# Reading a minibinder's interface with a DUF3828 protein

The starting design is an 87-residue minibinder that lays its third helix across the target, a DUF3828 domain-containing protein from Bacteroidota. All structures and binding effects described here come from computation, and none has been measured.

Target sequence: MNRFLLLTALTCTISISAGAQKLTAEQAGIKKTFFDFLLFYKKNEKKFNSFKLYSGTGKEGNPPYRINWNTGVARYFDYLRKNVPYVGDAYIKAELQHFKDAENNFKLYPEEEIAMGFDFDRWAGGQESIEYTYGWYTSPKNIYQVKINGNKATLRIGSPQDEDVKNSEKFWAFVPFVKEKGKWKMADNIYPE

Starting binder sequence: MLFEPVTPKTPEEAEAAVQRLDEEATARFEEIKASDLSKEEKQAAGQELIKDFYDALREAAGPRVASGYQMQFRAWKYLLNGGDESN

Predicted structure:
Amino acid sequence: MNRFLLLTALTCTISISAGAQKLTAEQAGIKKTFFDFLLFYKKNEKKFNSFKLYSGTGKEGNPPYRINWNTGVARYFDYLRKNVPYVGDAYIKAELQHFKDAENNFKLYPEEEIAMGFDFDRWAGGQESIEYTYGWYTSPKNIYQVKINGNKATLRIGSPQDEDVKNSEKFWAFVPFVKEKGKWKMADNIYPE
Amino acid sequence: MLFEPVTPKTPEEAEAAVQRLDEEATARFEEIKASDLSKEEKQAAGQELIKDFYDALREAAGPRVASGYQMQFRAWKYLLNGGDESN
Repeated sequence: MNRFLLLTALTCTISISAGAQKLTAEQAGIKKTFFDFLLFYKKNEKKFNSFKLYSGTGKEGNPPYRINWNTGVARYFDYLRKNVPYVGDAYIKAELQHFKDAENNFKLYPEEEIAMGFDFDRWAGGQESIEYTYGWYTSPKNIYQVKINGNKATLRIGSPQDEDVKNSEKFWAFVPFVKEKGKWKMADNIYPE
Repeated sequence: MLFEPVTPKTPEEAEAAVQRLDEEATARFEEIKASDLSKEEKQAAGQELIKDFYDALREAAGPRVASGYQMQFRAWKYLLNGGDESN
């Protein structure tokens, strides 16, 4: 019997498992922070959606839209600072820029009925329920890669594909991280690769 | 204008136009990202790409389809701002 074939099979299995399971304690903490954020959002979805971030200025709430900087947005940022330990100053700065971009789009397209920047799930991404997307992002079948450089890191989420290891489509999402006051925090929302 | 205007007559033509625009815009993004442009120049080129691609999508398939790309636009802006240099 050829024992080399058994070792080759174990080597391939180990390589796939090792890639998915070889996170350092620091890298695993980054992954956990993302999972904890998603679980927190899932449990608090109504609260996350309770802030009136923008309003229509026309009849019956029609466009043009405006950003509610001093009310909904300010209360949302206060909520993040007080209640959401998985995000910090960088995340709030990124959200601020997203709201500025949305405000510019509202000015460029004043009759557009779609409130660009608010017509999708901003925290989980996409259009599915948080229950579905939580299961998809946290599936034990996923591969996770964490790259750390100084005070910045990126968590990447992918699927196992032996013949396509070089293919960039192996990873399909990423989450940026920054270290703030000794703790890793999300620096922005999850993005498609 | 980075994309040729299209006025599809059927849903199938609109879907094909969106797919072609997506492929072209993605190729252009990868060229910008891989270029020797400064970070500031990459960011400017990326903003021009996003605007032109959004406008072309709106024309080809309407504002709902175009708005569906907002998460991709945010990802591109992050990546061109050097967000993945740590990897």

On the binder's helix 2, Y54 and D55 meet target Y109, and R58 forms a salt bridge with target E112. Helix 3 begins against target I114, hydrogen bonds to D119 through its S67, and then sets M71, R74, A75, Y78 and L79 along an aromatic surface that includes the target's F120, Y191 and F174. Binder K77 pairs with target D101, while the C-terminal tail reaches target N149 and T154.

Each candidate adds substitutions to the running best, initially this design, and is compared with it. Substitutions always refer to binder residues.

## Helix 3 on the aromatic surface

The first candidate, R74T/A75V, ranks far lower than the start. R74 lies along target H98 and Y191 and hydrogen bonds to the G117 backbone, while A75 sits against F174 and Y191. The candidate cannot be placed reliably, so its new contacts are unknown. Threonine lacks arginine's reach, and both new residues are β-branched, which helices tend to disfavor, but neither can be blamed alone.

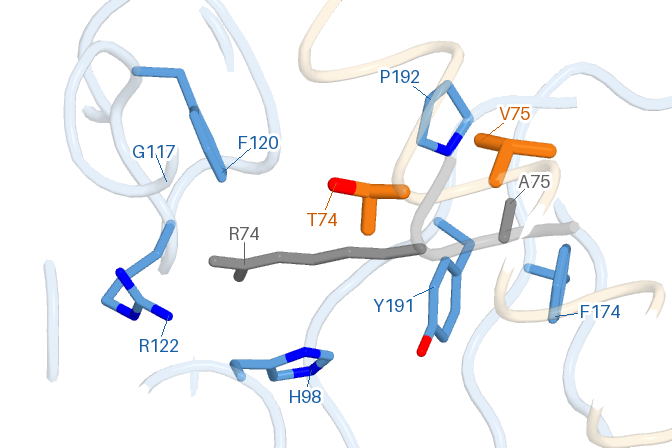
R74T/A75V near H98, G117, F174 and Y191, with old side chains in gray, new ones in orange and target residues in blue. Dashes in these pictures mark polar contacts in a single prediction; the text goes by what most predictions agree on, which may be fewer bonds.

K77I/Y78T is expected to be a much weaker binder. I77 still touches target D101 but cannot form lysine's salt bridge. T78 gives up the tyrosine's contacts with target F174 and P176 and only grazes H98 and Y191. The binder shifts, bringing its M71 to target G125 and its F73 to M116, which apparently does not make up for losing a charge pair and a ring together.

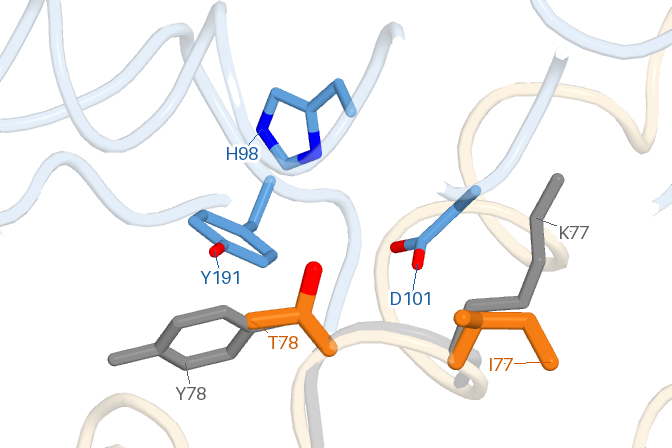
K77I/Y78T near target H98, D101 and Y191, with the old binder overlaid on the new pose.

## The tail, helix 2 and the end of helix 3

S86G ranks higher and becomes the running best. In the tail, serine rests against target N149, whereas glycine hardly reaches it. A reduced contact does not explain a gain, though glycine's backbone freedom may let the tail settle more comfortably.

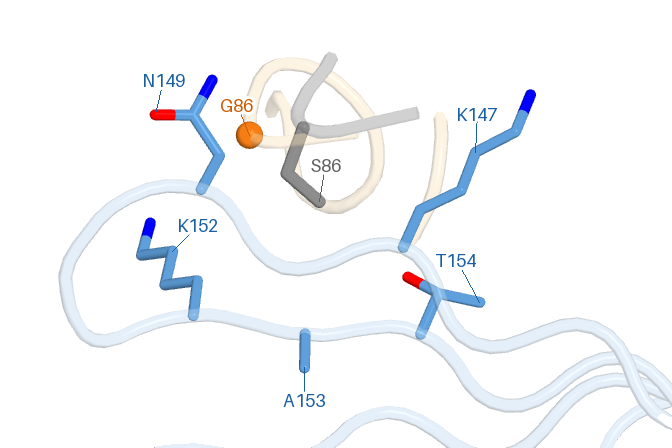
S86G beside target K147, N149 and T154.

With R58M, the design is inferior by the score. The helix 2 salt bridge to target E112 disappears, and methionine offers only a glancing contact with M116. The arginine's charge seems to matter here, since a long neutral chain does not replace it.

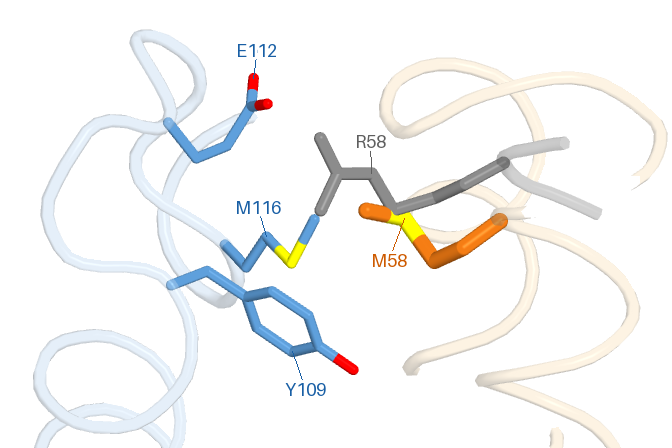
R58M beside target Y109, E112 and M116.

Y78M ranks far lower. In the running best, Y78 lies against target F174, P176 and Y191; with methionine, the complex has no dependable predicted arrangement. This single substitution suggests that being hydrophobic is not enough, and that the site suits a broad, rigid ring. The loss of that ring may also have hurt K77I/Y78T.

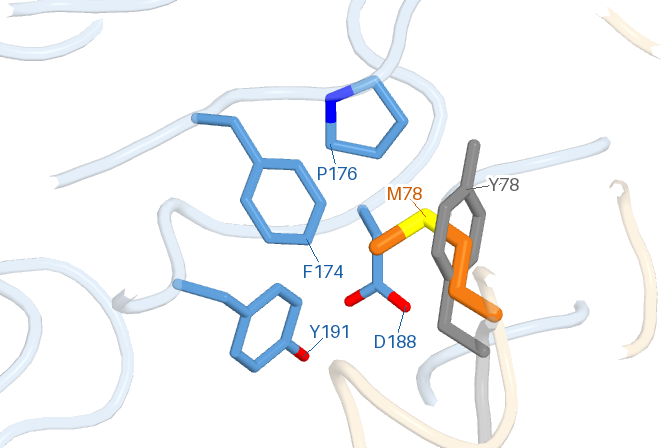
Y78M among target F174, P176 and Y191.

Q72I/A75K is expected to be a stronger binder and becomes the running best, with S86G retained. On helix 3, isoleucine sits against target P192, which glutamine only brushed. K75 keeps alanine's contacts with F174 and Y191 and adds a hydrogen bond to the P192 backbone. Lysine can do both because it has a hydrocarbon stem and a polar tip.

Elsewhere, binder Q70 gains hydrogen bonds to target D119 and the G117 backbone, binder D84 gains a salt bridge to K147, and binder L79 leaves F174. The improvement belongs to the pair, as neither substitution is tested alone.

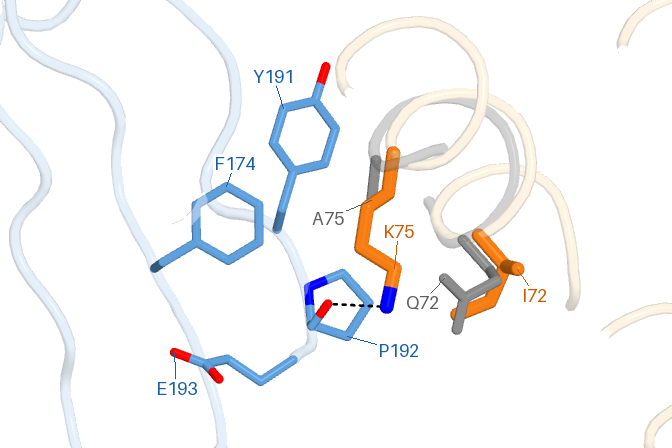
Q72I/A75K beside target F174, Y191 and P192.

## The tail and the first half of helix 3

N87T ranks about level with the running best and is not kept. The terminal asparagine, which by now hydrogen bonds to target R156, gives way to a threonine that only skims R156 and E193. That bond appears to contribute little.

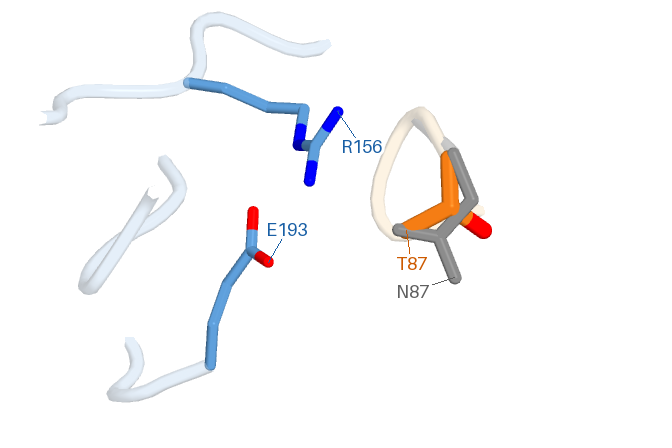
N87T near target R156 and E193.

M71L/E85T also leaves the ranking essentially unchanged. Leucine keeps methionine's contacts with target N189, Y191 and P192 but loses F120. In the tail, threonine stays against F174 and removes a negative charge from beside target E193. Binder K75 gains a hydrogen bond to the E193 backbone and N87 rests against R156, while Q70 loses both its hydrogen bonds and R74 loses one to N189. These changes may offset one another, and the pair is not carried forward.

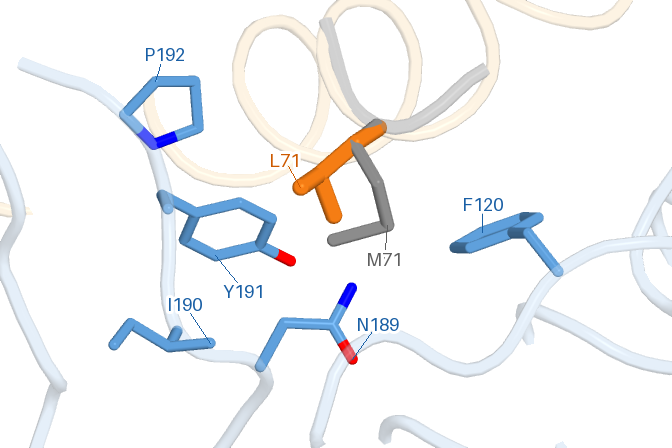
M71L, from the M71L/E85T candidate, among target F120, N189, Y191 and P192.

E85F is predicted to be a weaker binder. Phenylalanine keeps the contact with target F174, lies against E193 without glutamate's repulsion, and hydrogen bonds through its backbone to R156. These contacts look favorable and do not explain the result. A bulky ring may simply suit this part of the tail poorly.

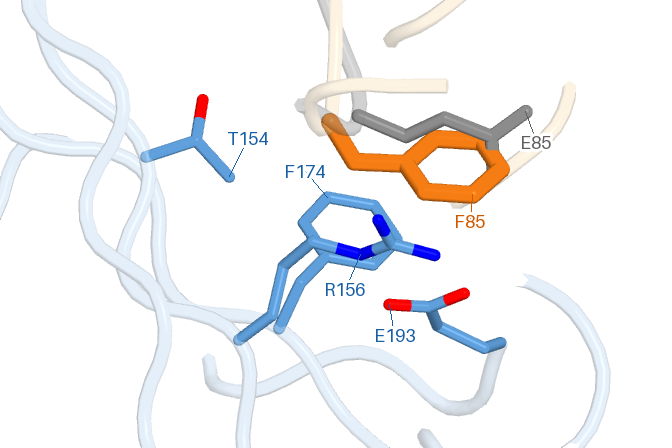
E85F near target R156, F174 and E193.

G68S scores much the same as the running best, which stays in place. Neither residue at this helix 3 position makes lasting contact with the target. Binder Q70 loses its two hydrogen bonds and its contact with M116, so these seem dispensable.

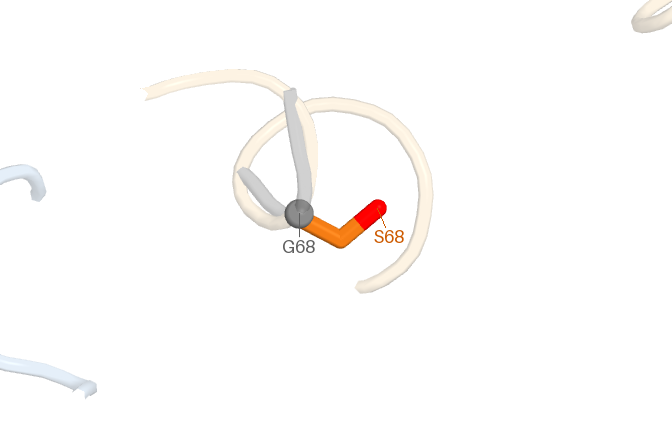
G68S, with no target residue near enough to be drawn.

For R20E/R64K, the ranking again hardly moves, and neither substitution is kept. Position 20, on helix 1, has no steady contact with the target with either charge. At the start of helix 3, lysine touches target I114 more lightly than arginine does. Q70's hydrogen bonds vanish once more without evident cost.

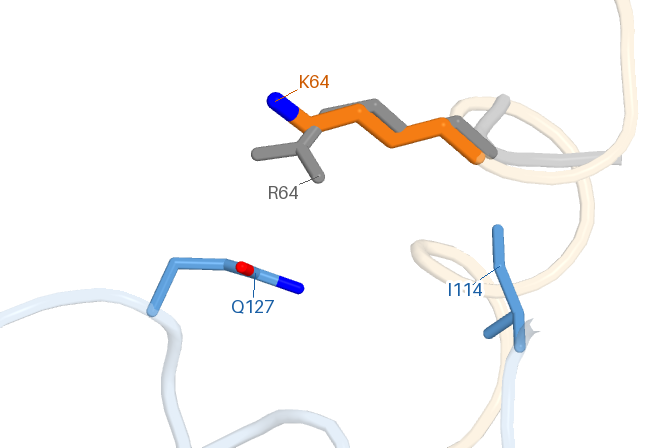
R64K, from the R20E/R64K candidate, near target I114 and Q127.

G68S/M71L is on a par with the running best and does not replace it. S68 still has no stable partner, Q70 again loses its hydrogen bonds, and L71 this time preserves all of methionine's contacts, with target F120, N189, Y191 and P192. Since G68S alone is neutral, leucine looks like a fair substitute on this largely nonpolar patch.

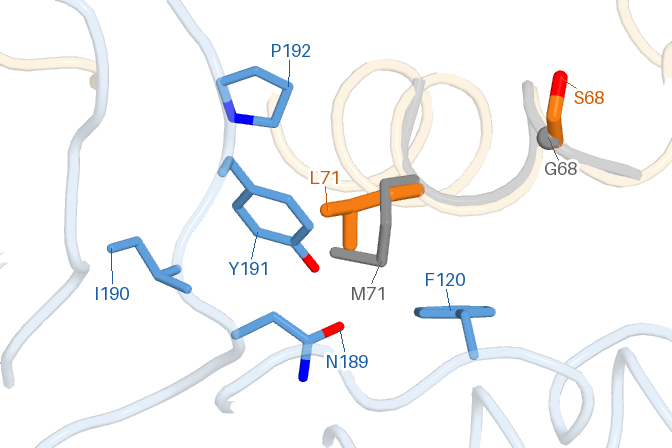
G68S/M71L, with target F120, N189, Y191 and P192.

N87Q makes no real difference to the ranking and is set aside. The longer amide loses the hydrogen bond to target R156 and makes only faint contact with K147, R156 and E193. Binder E85 is no longer close to E193. As with threonine, the last position appears undemanding.

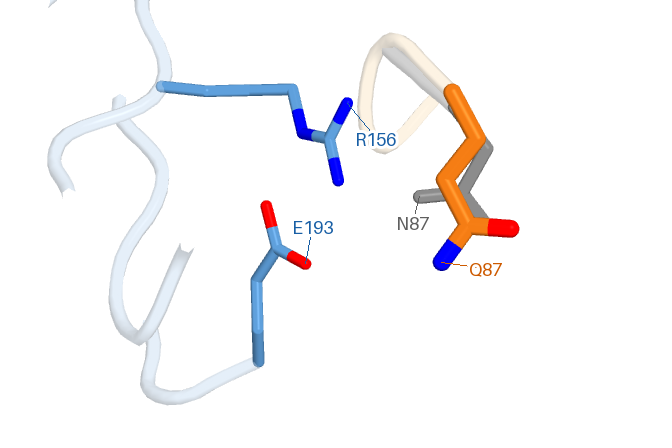
N87Q near target R156 and E193.

## Positions 67, 75 and 85

K75N is far inferior by the score. Asparagine keeps the contact with target F174 and the hydrogen bond to the P192 backbone, but no longer reaches Y191. Other contacts go too: binder P63 with I114, Q70 with F120, and M71 with N189. The hydrogen bond is evidently not sufficient. Alanine and lysine both present hydrocarbon to the two rings, and a short polar amide may seat the helix less well.

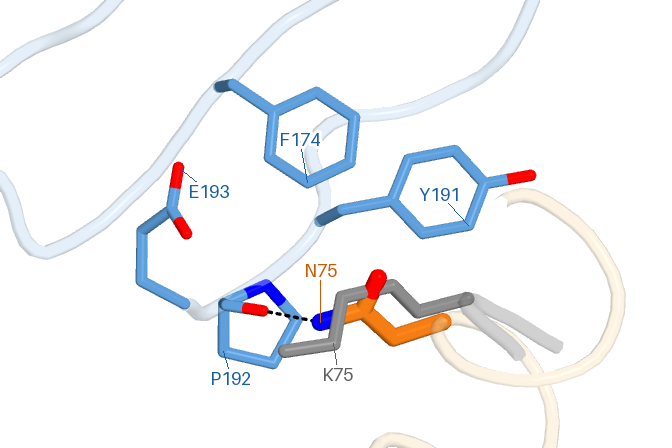
K75N beside target F174, Y191 and P192.

S67M/E85Y is expected to bind much more weakly. Methionine trades serine's hydrogen bond to target D119 for contacts with E112, I114 and M116. Y85 behaves like the earlier phenylalanine, lying against F174 and E193 with a backbone hydrogen bond to R156, and binder D84 loses its salt bridge to K147. Given E85F, the ring may account for some of the drop, and the lost serine bond may add to it.

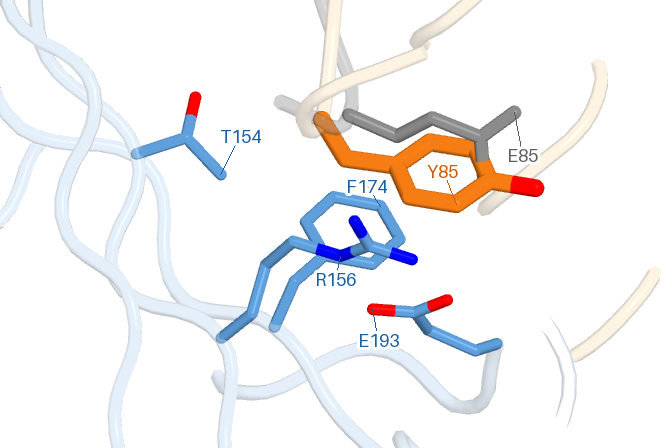
E85Y, from the S67M/E85Y candidate, near target R156, F174 and E193.

S67P/K75Q ranks far below the running best. Proline touches target I114 but cannot hydrogen bond to D119, and it may distort helix 3. Glutamine keeps the contacts with F174 and Y191 but loses the bond to the P192 backbone. Binder P63 leaves I114, Q70 loses its hydrogen bonds, and M71 picks up G125. Either substitution, or both, could be responsible.

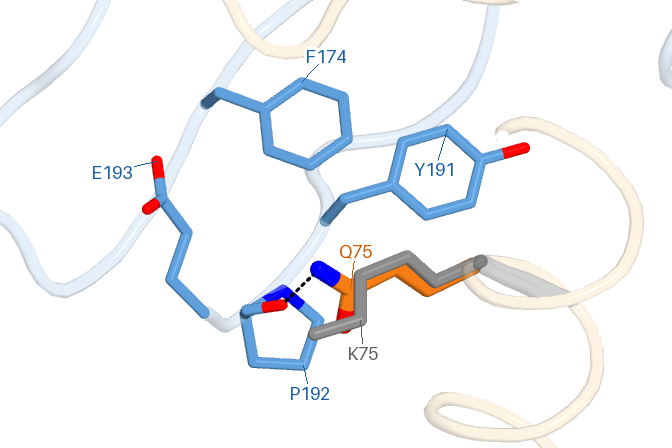
K75Q, from the S67P/K75Q candidate, beside target F174, Y191 and P192.

## What the target asks of a binder

The best design overall carries Q72I/A75K/S86G. It ranks far higher than the start, and its interface is predicted with confidence.

Final binder sequence: MLFEPVTPKTPEEAEAAVQRLDEEATARFEEIKASDLSKEEKQAAGQELIKDFYDALREAAGPRVASGYQMIFRKWKYLLNGGDEGN

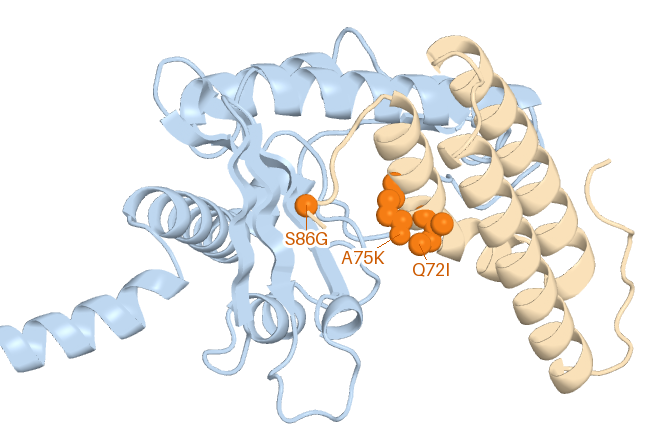
The whole final complex, with the target in pale blue, the binder in pale orange and the side chains that differ from the start as orange spheres.

The predictions favor a helix laid along the target's F120, Y191 and F174. The clearest preferences are at binder position 78, for tyrosine's ring against F174, P176 and Y191, and at 75, for lysine, whose stem meets the rings while its tip can reach the P192 backbone. Hydrophobic side chains suit the neighboring surface, with methionine or leucine at 71 and, alongside K75, isoleucine at 72. On helix 2, position 58 favors a positive charge opposite target E112.

Binder S67 by D119, R74 across H98 and Y191, and K77 opposite D101 are worth keeping, although each was changed only together with another residue. In the tail, glycine is favored at 86. Positions 20, 64, 68 and 87 tolerate the substitutions tried, and Q70's hydrogen bonds appear optional.

The predictions argue against removing the ring at 78, placing a short amide at 75, neutralizing 58 or putting an aromatic residue at 85. With less certainty, they also discourage methionine or proline at 67 and β-branched residues at 74 and 75.